The target is adenosylcobinamide kinase from Thermoanaerobacteraceae: MVSGYRRELHPLGHKEDSLFPRVKAGLNHFILVTGGARSGKSRFAESLLREEPEVLYLATAVITDAEMEERIKAHRSRRPRHWRTLEEPEELLRVLEQVPSDRALLLDCLGIWVSNLLVAGREAKEIEEQARELVAALRQREGRTVVVTSEVGMGLVPTSASGRVYRDLLGSINQMLAQAADMAYLVVCGLPVQIKP

The starting binder is a 119-residue nanobody: QLQLVESGGGLVQPGGSLRLSCEASGFIISEYETYWYRQAPGKQRELVAFISTGGRTKYADSVKGRFTISRDNAKNTVYLQMNSLRPEDTAIYYCVTRNWEGPFLPIYWGKGTPVTVSS

Co-folded model of the target and the binder:
């Protein structure tokens, strides 16, 4: 009895070589997309999931009821298969526990998520610990997972203390994300630049 | 000096109403998202109401239909009208602003205004 394939054996590559049955170490499941404000990073991140039959769009912005309906209509009109939108500004780990591990995910965006937690009065150390747990959870997902974050460290240093805390904290969290990701992109002027591998 | 000044809290009987005010000094409040958070003793802070820079609103389910957030740009003030108050609305209410359109996302907090709903 041939032990053990628990998974389907037609991955993306060529499969007719029976001498080396599909060595599929290291699937590119976790993709980080970063960029400045208005860089086009969200549009690029959506394009990475265009071919997925179902996508969960997880939004961290506080979305009004009218904005939610417009986003739902836009995703539906853009693709033949339904994208589902969830809004969660703070409790991302709780949401990930409820989402199928093999469902494609677009998380948009961690820059706003960090700011939401600061607005809610959470301490930077607590936020960093939650981010570490979140990165571990994202890493363990089996489905294609695209995470959007913000690059905020290349500009002028903020004049406010809260702005400096945000800049430093998000920069630290982005390093955790990039280290865990299989691929990373920096989007500049609407153009993606691959920065990992 | 940049600051938020909250007012309008106090003691009220169940079923009563209060109007909280959040007046900005040193910046234009309509350029910021504005949040009302509350924190009851022994509990985490929770979002109560939100108004965007464009004037769109969102409410926690526990206050929908009873609370209304609004903004008066001429007075540089955001309001929270709280009707049909219940004992579980007892908390310190915080006004918070954020402008996330910039690269540094400044956040301004009020000091909080206590609201007590009891007979």
């Amino acid at each position: 009895m041939v032990s053990g394939y628990r998974r389907e054996l037609h991955p993306l590559g060529h499969k007719e070589d029976s001498l080396f049955p599909r060595v599929k170490a290291g699937l590119n499941h976790f993709i980080l997309v970063t960029g400045g404000a208005r860089s086009g990073k969200s549009r690029f991140a959506e394009s990475l999931l265009r071919e997925e039959p179902e996508v969960l769009y997880l939004a961290t912005a506080v979305i009004t009821d009218a904005e939610m309906e417009e986003r739902i209509k836009a995703h539906r009109s853009r693709r033949p298969r339904h994208w589902r939108t969830l809004e969660e500004p703070e409790e991302l780990l709780r949401v990930l526990e409820q989402v199928p591990s093999d469902r494609a995910l677009l998380l948009d965006c961690l820059g706003i998520w960090v700011s939401n937690l600061l607005v809610a009065g959470r301490e930077a150390k607590e936020i960093e610990e939650q981010a570490r747990e979140l990165v571990a959870a994202l890493r363990q997902r089996e489905g294609r997972t695209v995470v959007v974050t913000s690059e905020v460290g290349m500009g002028l240093v903020p004049t406010s203390a809260s702005g400096r805390v945000y800049r430093d904290l998000l920069g630290s969290i982005n390093q955790m994300l990039a280290q865990a990701a299989d691929m990373a992109y920096l989007v500049v002027c609407g153009l993606p630049v691959q920065i990992k591998p | 000096q940049l600051q938020l000044v909250e007012s309008g809290g106090g003691l009220v009987q169940p079923g009563g109403s209060l109007r909280l005010s959040c007046e900005a000094s040193g910046f234009i409040i309509s350029e910021y998202e504005t949040y009302w958070y509350r924190q009851a003793p022994g509990k985490q802070r929770e979002l109560v109401a939100f108004i965007s820079t464009g004037g769109r609103t969102k409410y926690a389910d526990s206050v929908k239909g009873r609370f209304t957030i609004s903004r008066d740009n001429a007075k540089n003030t955001v309001y929270l009208q709280m009707n049909s108050l219940r004992p579980e609305d007892t908390a310190i209410y915080y006004c918070v602003t954020r402008n996330w359109e910039g690269p540094f996302l400044p956040i301004y907090w009020g000091k909080g205004t206590p609201v007590t709903v009891s007979s």

The site centers on a target helix bearing polar Ser115 and Asn116 beside nonpolar Leu118, Val119 and Ala120. One flank includes the target's Val62, Thr64, Asp65 and Glu90, and the other a loop around Pro158 that leads into a helix carrying Ser162, Gly163 and Tyr166. Residues are numbered sequentially along each chain, without an antibody numbering scheme.

All structures and binding outcomes here are computed predictions, not measurements. Each candidate is made from, and compared with, the best design so far, called the parent sequence.

## Candidate 1: I107L

Against the target, I107L makes for a far worse predicted binder. In the parent, Ile107 of CDR3 rests against target Leu118 and Val119, while its backbone hydrogen-bonds to target Ser162. With leucine, the complex cannot be modelled reliably. The two side chains share size and hydrophobicity, so the branching pattern of isoleucine may be what matters.

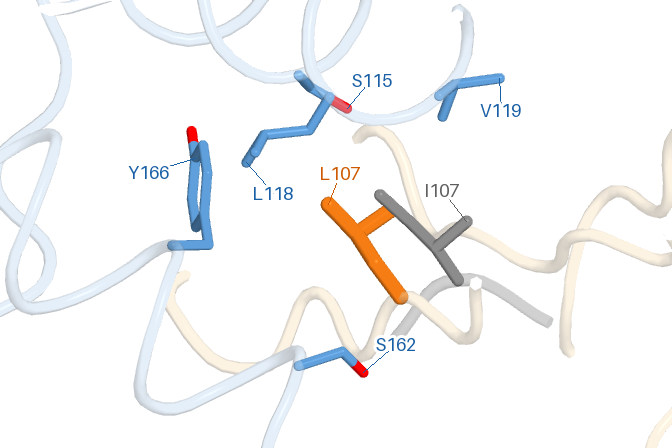
I107L is shown near target Leu118, Val119 and Ser162, with the old side chain gray, the new one orange and target residues blue. Dashes in these pictures mark polar contacts in a single prediction; the text follows the consensus of the predictions, so the two can differ.

## Candidate 2: K58R, R98Y, I107Y

After K58R, R98Y and I107Y, predicted binding is far worse than that of the parent sequence. Lys58 of CDR2 originally forms a salt bridge with target Glu87, and Arg98 of CDR3 hydrogen-bonds to target Ser115 and Asn116. The candidate finds no convincing placement. Tyrosine rings may fit poorly against the central helix, but the three effects cannot be separated.

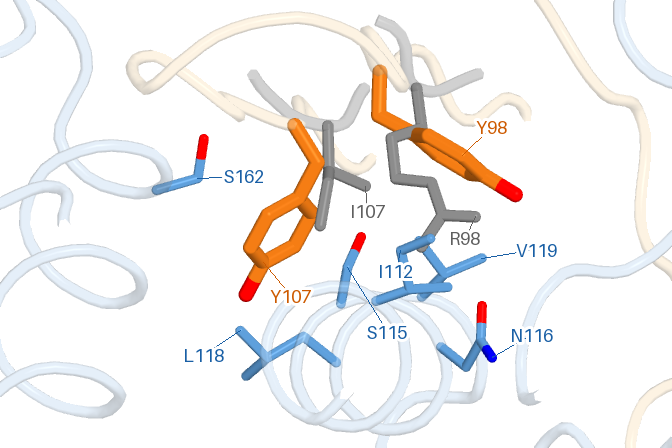
I107Y and R98Y are shown with target Ser115, Asn116, Leu118 and Val119.

## Candidate 3: R98V

Relative to the parent sequence, R98V is predicted to strongly disfavor complex formation. Binder Arg98 suits the mixed chemistry of the helix, bonding to target Ser115 and Asn116 while leaning on Val119. Valine is short and has no polar side-chain group, so it probably cannot do this job, although no dependable structure emerges to confirm that.

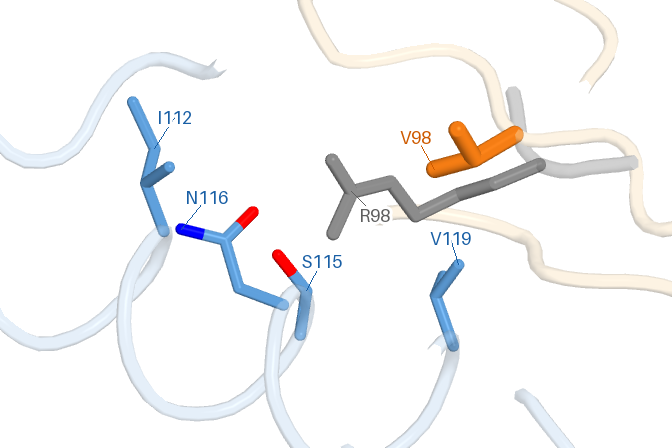
R98V is shown with target Ile112, Ser115, Asn116 and Val119.

## Candidate 4: P106V

P106V yields a binder expected to grip the target far more firmly than the parent sequence does. Local contacts do not explain this, since either residue at this CDR3 position only grazes target Ser160 and Ser162.

The gains lie elsewhere. Binder Thr57 and framework Lys64 engage target Asp65, through a backbone-to-backbone hydrogen bond and a salt bridge respectively, and binder Trp100 meets target Tyr166. Removing proline's backbone constraint may let the nanobody seat differently. P106V is carried forward.

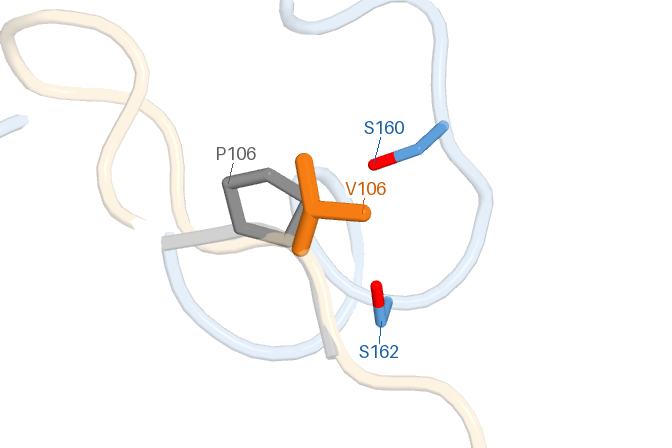
P106V is shown with target Ser160 and Ser162.

## Candidate 5: K58R, V106Q, I107H

The variant with K58R, V106Q and I107H is predicted to bind much less strongly than the parent sequence. Binder Arg58 still touches target Val62 but lacks the salt bridge to Glu87, and binder Gln106 stays peripheral. Binder His107 holds on to target Ser162 but gives up Leu118 and Val119, plausibly because a polar ring suits them poorly.

The binder's links from Thr57 and Lys64 to target Asp65 also disappear, while its Glu33 and Ser52 gain hydrogen bonds to target Thr64. No single mutation can be blamed.

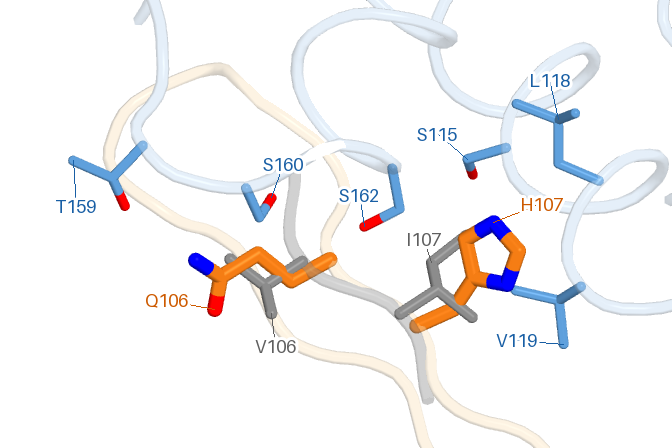
I107H and V106Q are shown with target Leu118, Val119, Ser160 and Ser162.

## Candidate 6: R56G, T57A, W100I

Carrying R56G, T57A and W100I, this candidate outperforms the parent sequence in predicted binding. In CDR2, Gly56 only brushes target Thr64, against which arginine packs in the parent, and Ala57 preserves the backbone hydrogen bond with target Asp65. In CDR3, Ile100 retains tryptophan's contact with target Tyr166 but not with Ser115. Binder Phe50 also leaves target Thr64.

These losses do not explain the improvement, though smaller side chains might ease crowding. All three mutations enter the parent sequence.

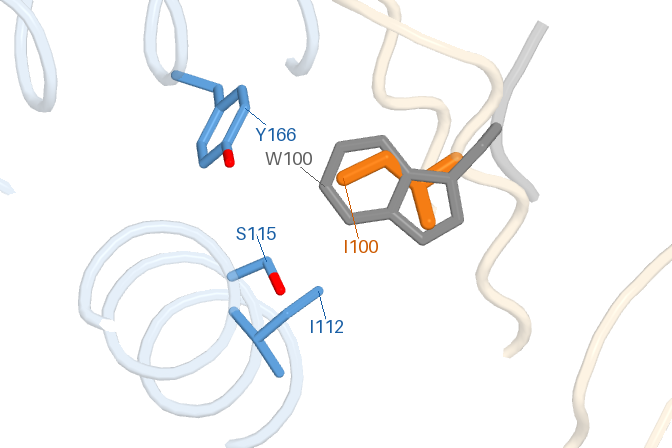
W100I is shown with target Ile112, Ser115 and Tyr166.

## Candidate 7: A57T

A57T makes for an essentially unchanged binder in the prediction. Either residue bonds to target Asp65 through the main chain, which may be why the side chain matters little. Binder Leu105 gains a backbone hydrogen bond to target Ser162 without evident benefit. This reversal suggests that the previous gain comes from R56G, W100I or both. The parent keeps Ala57.

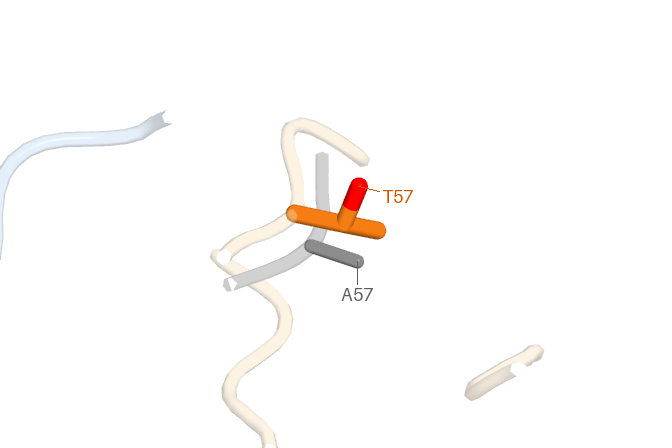
A57T is shown with no target residue near enough to be drawn.

## Candidate 8: G56Y, Y59A, L105Y

With G56Y, Y59A and L105Y, computed binding is far worse than that of the parent sequence. Binder Tyr56 reaches target Ile63 and Thr64. In CDR3, Tyr105 adds a hydrogen bond to target Ser115 but lacks leucine's backbone bond with Gly163.

Meanwhile, target Asp65 loses its hydrogen bond from the backbone of binder residue 59, along with its contacts to binder Ala57, Lys58 and Lys64. The added aromatic packing apparently cannot make up for releasing this flank.

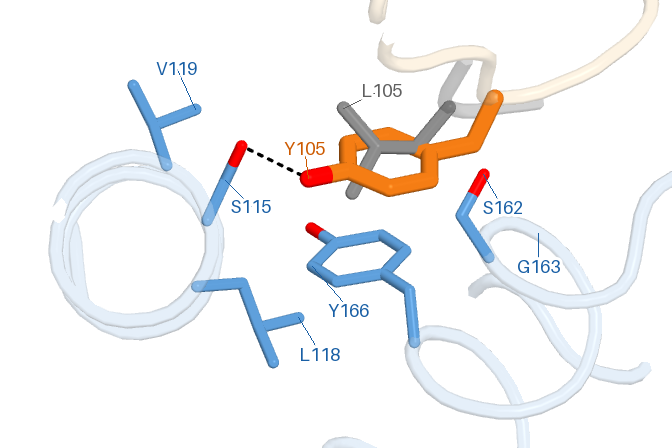
L105Y is shown with target Ser115, Ser162, Gly163 and Tyr166.

## Candidate 9: F50V, G102H, P103V

Relative to the parent sequence, F50V, G102H and P103V together are predicted to greatly disfavor complex formation. Each position keeps its partner: Val50 in CDR2 contacts target Val62, while in CDR3, His102 skims target Ala37 and Val103 meets target Val152. Yet binder Ala57, Lys58 and Lys64 again let go of target Asp65. The damage may therefore be indirect, through a change in loop shape or seating.

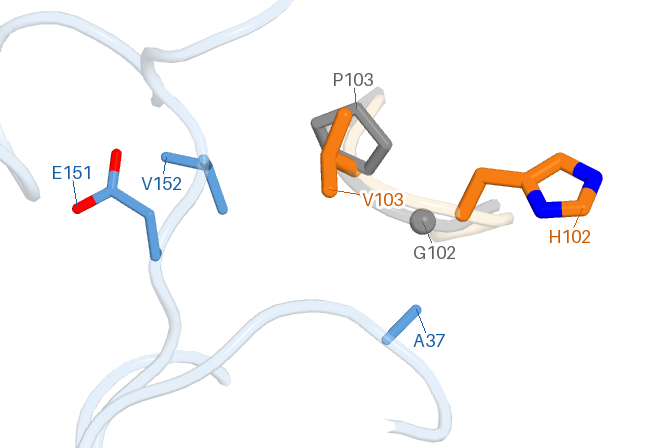
P103V and G102H are shown with target Ala37, Glu151 and Val152.

## Candidate 10: Y35V

Y35V yields a binder whose modelled grip is far weaker than that of the parent sequence. Tyr35 of CDR1 lies against target Val119, whereas valine makes no lasting target contact, presumably because it is too short. Framework Trp109 also loses its hydrogen bond to the backbone of target Leu118 and its contact with Ser162, and binder Lys58 leaves target Asp65. The ring may thus support the interface beyond its own contact.

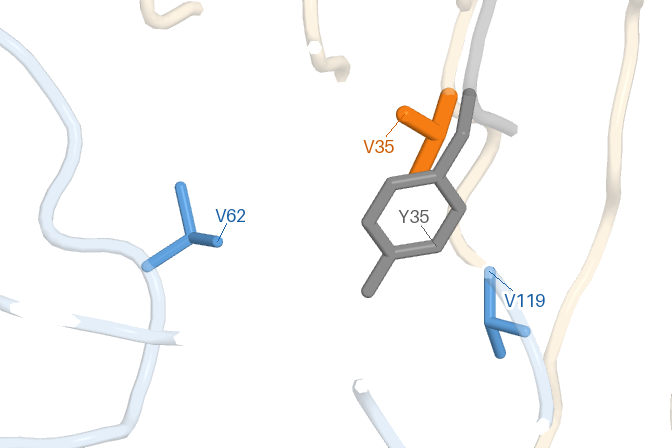
Y35V is shown with target Val62 and Val119.

## Candidate 11: K58N, F104R, L105S

The variant with K58N, F104R and L105S is expected to bind less strongly than the parent sequence. Binder Asn58 exchanges the salt bridge with target Glu87 for hydrogen bonds to Asp65 and the Ile63 backbone. In CDR3, Arg104 keeps target Pro158 but loses Leu156. Binder Ser105 hydrogen-bonds to target Ser115 but drops the backbone bonds to Ser160 and Gly163. Taken together, the new polar contacts seem not to repay what is lost.

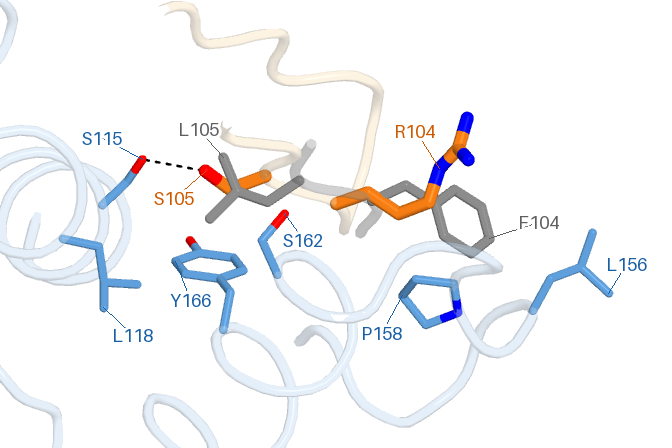
L105S and F104R are shown with target Ser115, Leu156, Pro158 and Tyr166.

## Candidate 12: F50I, V96Y, L105I

Bearing F50I, V96Y and L105I, the nanobody falls far short of the parent sequence in predicted binding. In the parent, Phe50 contacts target Val62, Val96 of CDR3 contacts target Val119, and Leu105 lies against target Ser115 and Tyr166. The new complex is too uncertain to describe. Tyrosine might overcrowd the space around target Val119, but either isoleucine could also contribute.

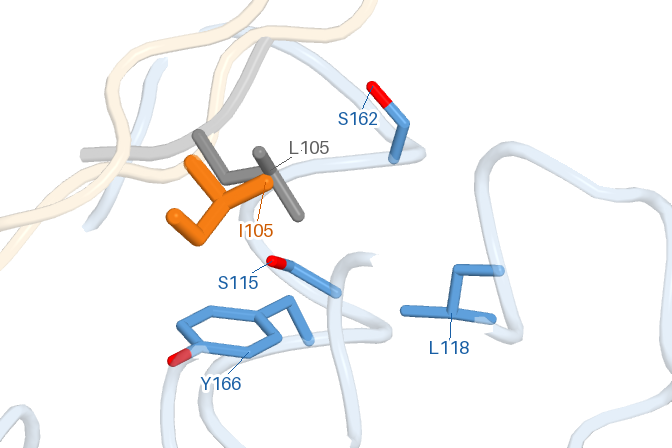
L105I is shown with target Ser115, Leu118, Ser162 and Tyr166.

## Candidate 13: L105P

Against the target, L105P makes for a better predicted binder. Proline retains leucine's packing against target Tyr166 and its backbone bond with Gly163. It leaves target Ser115, and its backbone bonds to Ser162 in place of Ser160.

Nearby, binder Glu101 now packs against target Thr159 and hydrogen-bonds to its side chain and backbone, although binder Trp109 loses touch with target Ser162. Proline may hold CDR3 in a shape that suits this surface. L105P is carried forward.

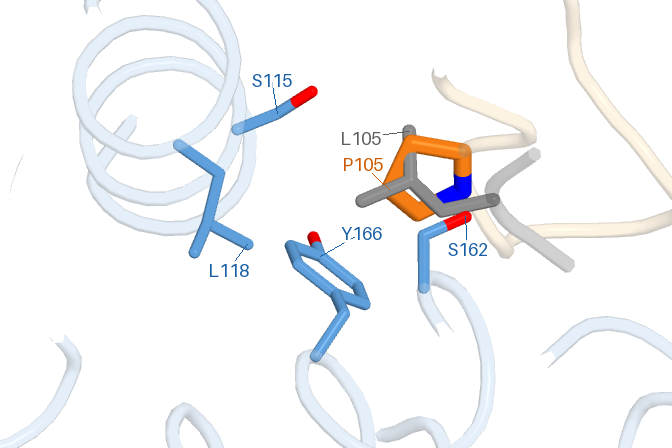
L105P is shown with target Ser115, Leu118, Ser162 and Tyr166.

## Candidate 14: Y35K

After Y35K, modelled binding is far worse than that of the parent sequence. In this parent, Tyr35 spans target Val62 and Val119. Lysine reaches only Val119, and binder Trp109 loses its packing and hydrogen bond with target Leu118. Since both valine and lysine fare badly, this nonpolar patch appears to prefer a broad ring to either a short side chain or a flexible, charged one.

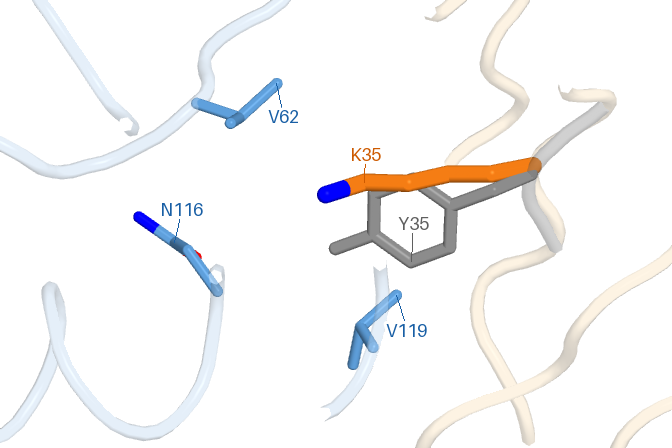
Y35K is shown with target Val62, Asn116 and Val119.

## Candidate 15: G56I, V96L, P105L

Relative to the parent sequence, G56I, V96L and P105L are predicted to sharply disfavor complex formation. They add bulk beside target Thr64 and Val119 and remove the proline facing Tyr166, and no trustworthy binding geometry results. Earlier parents form a defined complex with Leu105, so G56I, V96L or both probably contribute to so large a loss.

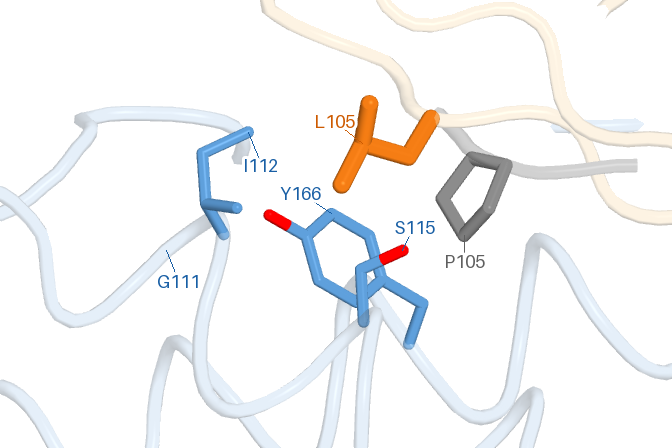
P105L is shown with target Ile112, Ser115 and Tyr166.

## The resulting design

Candidate 13 is the best overall, with predicted binding far better than that of the start and a confidently modelled interface. It carries R56G, T57A, W100I, L105P and P106V.

Its sequence is: QLQLVESGGGLVQPGGSLRLSCEASGFIISEYETYWYRQAPGKQRELVAFISTGGGAKYADSVKGRFTISRDNAKNTVYLQMNSLRPEDTAIYYCVTRNIEGPFPVIYWGKGTPVTVSS

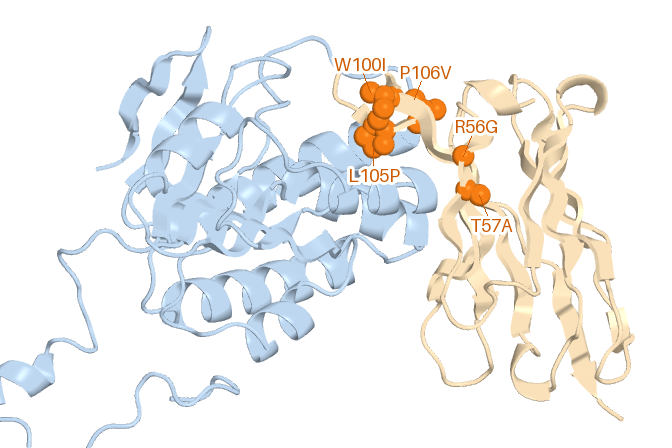
The whole final complex is shown with the target pale blue, the binder pale orange and the side chains that differ from the start as orange spheres.

The predictions favor aromatic and aliphatic side chains around target Leu118 and Val119, supplied by binder Tyr35, Tyr37, Val96, Ile107 and Trp109. Hydrogen bonds border this core, from the binder's long Arg98 to target Ser115 and Asn116, and from its Tyr37 to target Glu90.

On one flank, they favor holding target Asp65 with the backbone of binder residues 57 and 59 and the positive charge of binder Lys64, with alanine or threonine equally acceptable at 57. On the other, they favor a CDR3 with Glu101 bonded to target Thr159, aromatic Phe104 against target Pro158 and Tyr166, proline at 105 and valine at 106.

They disfavor proline at binder position 106, loss of the ring at 35, valine at 98, and even the conservative change to leucine at 107. Less certainly, because the evidence comes from combined mutations, they also disfavor extra bulk at 56 or 96 and changes that detach the binder from target Asp65.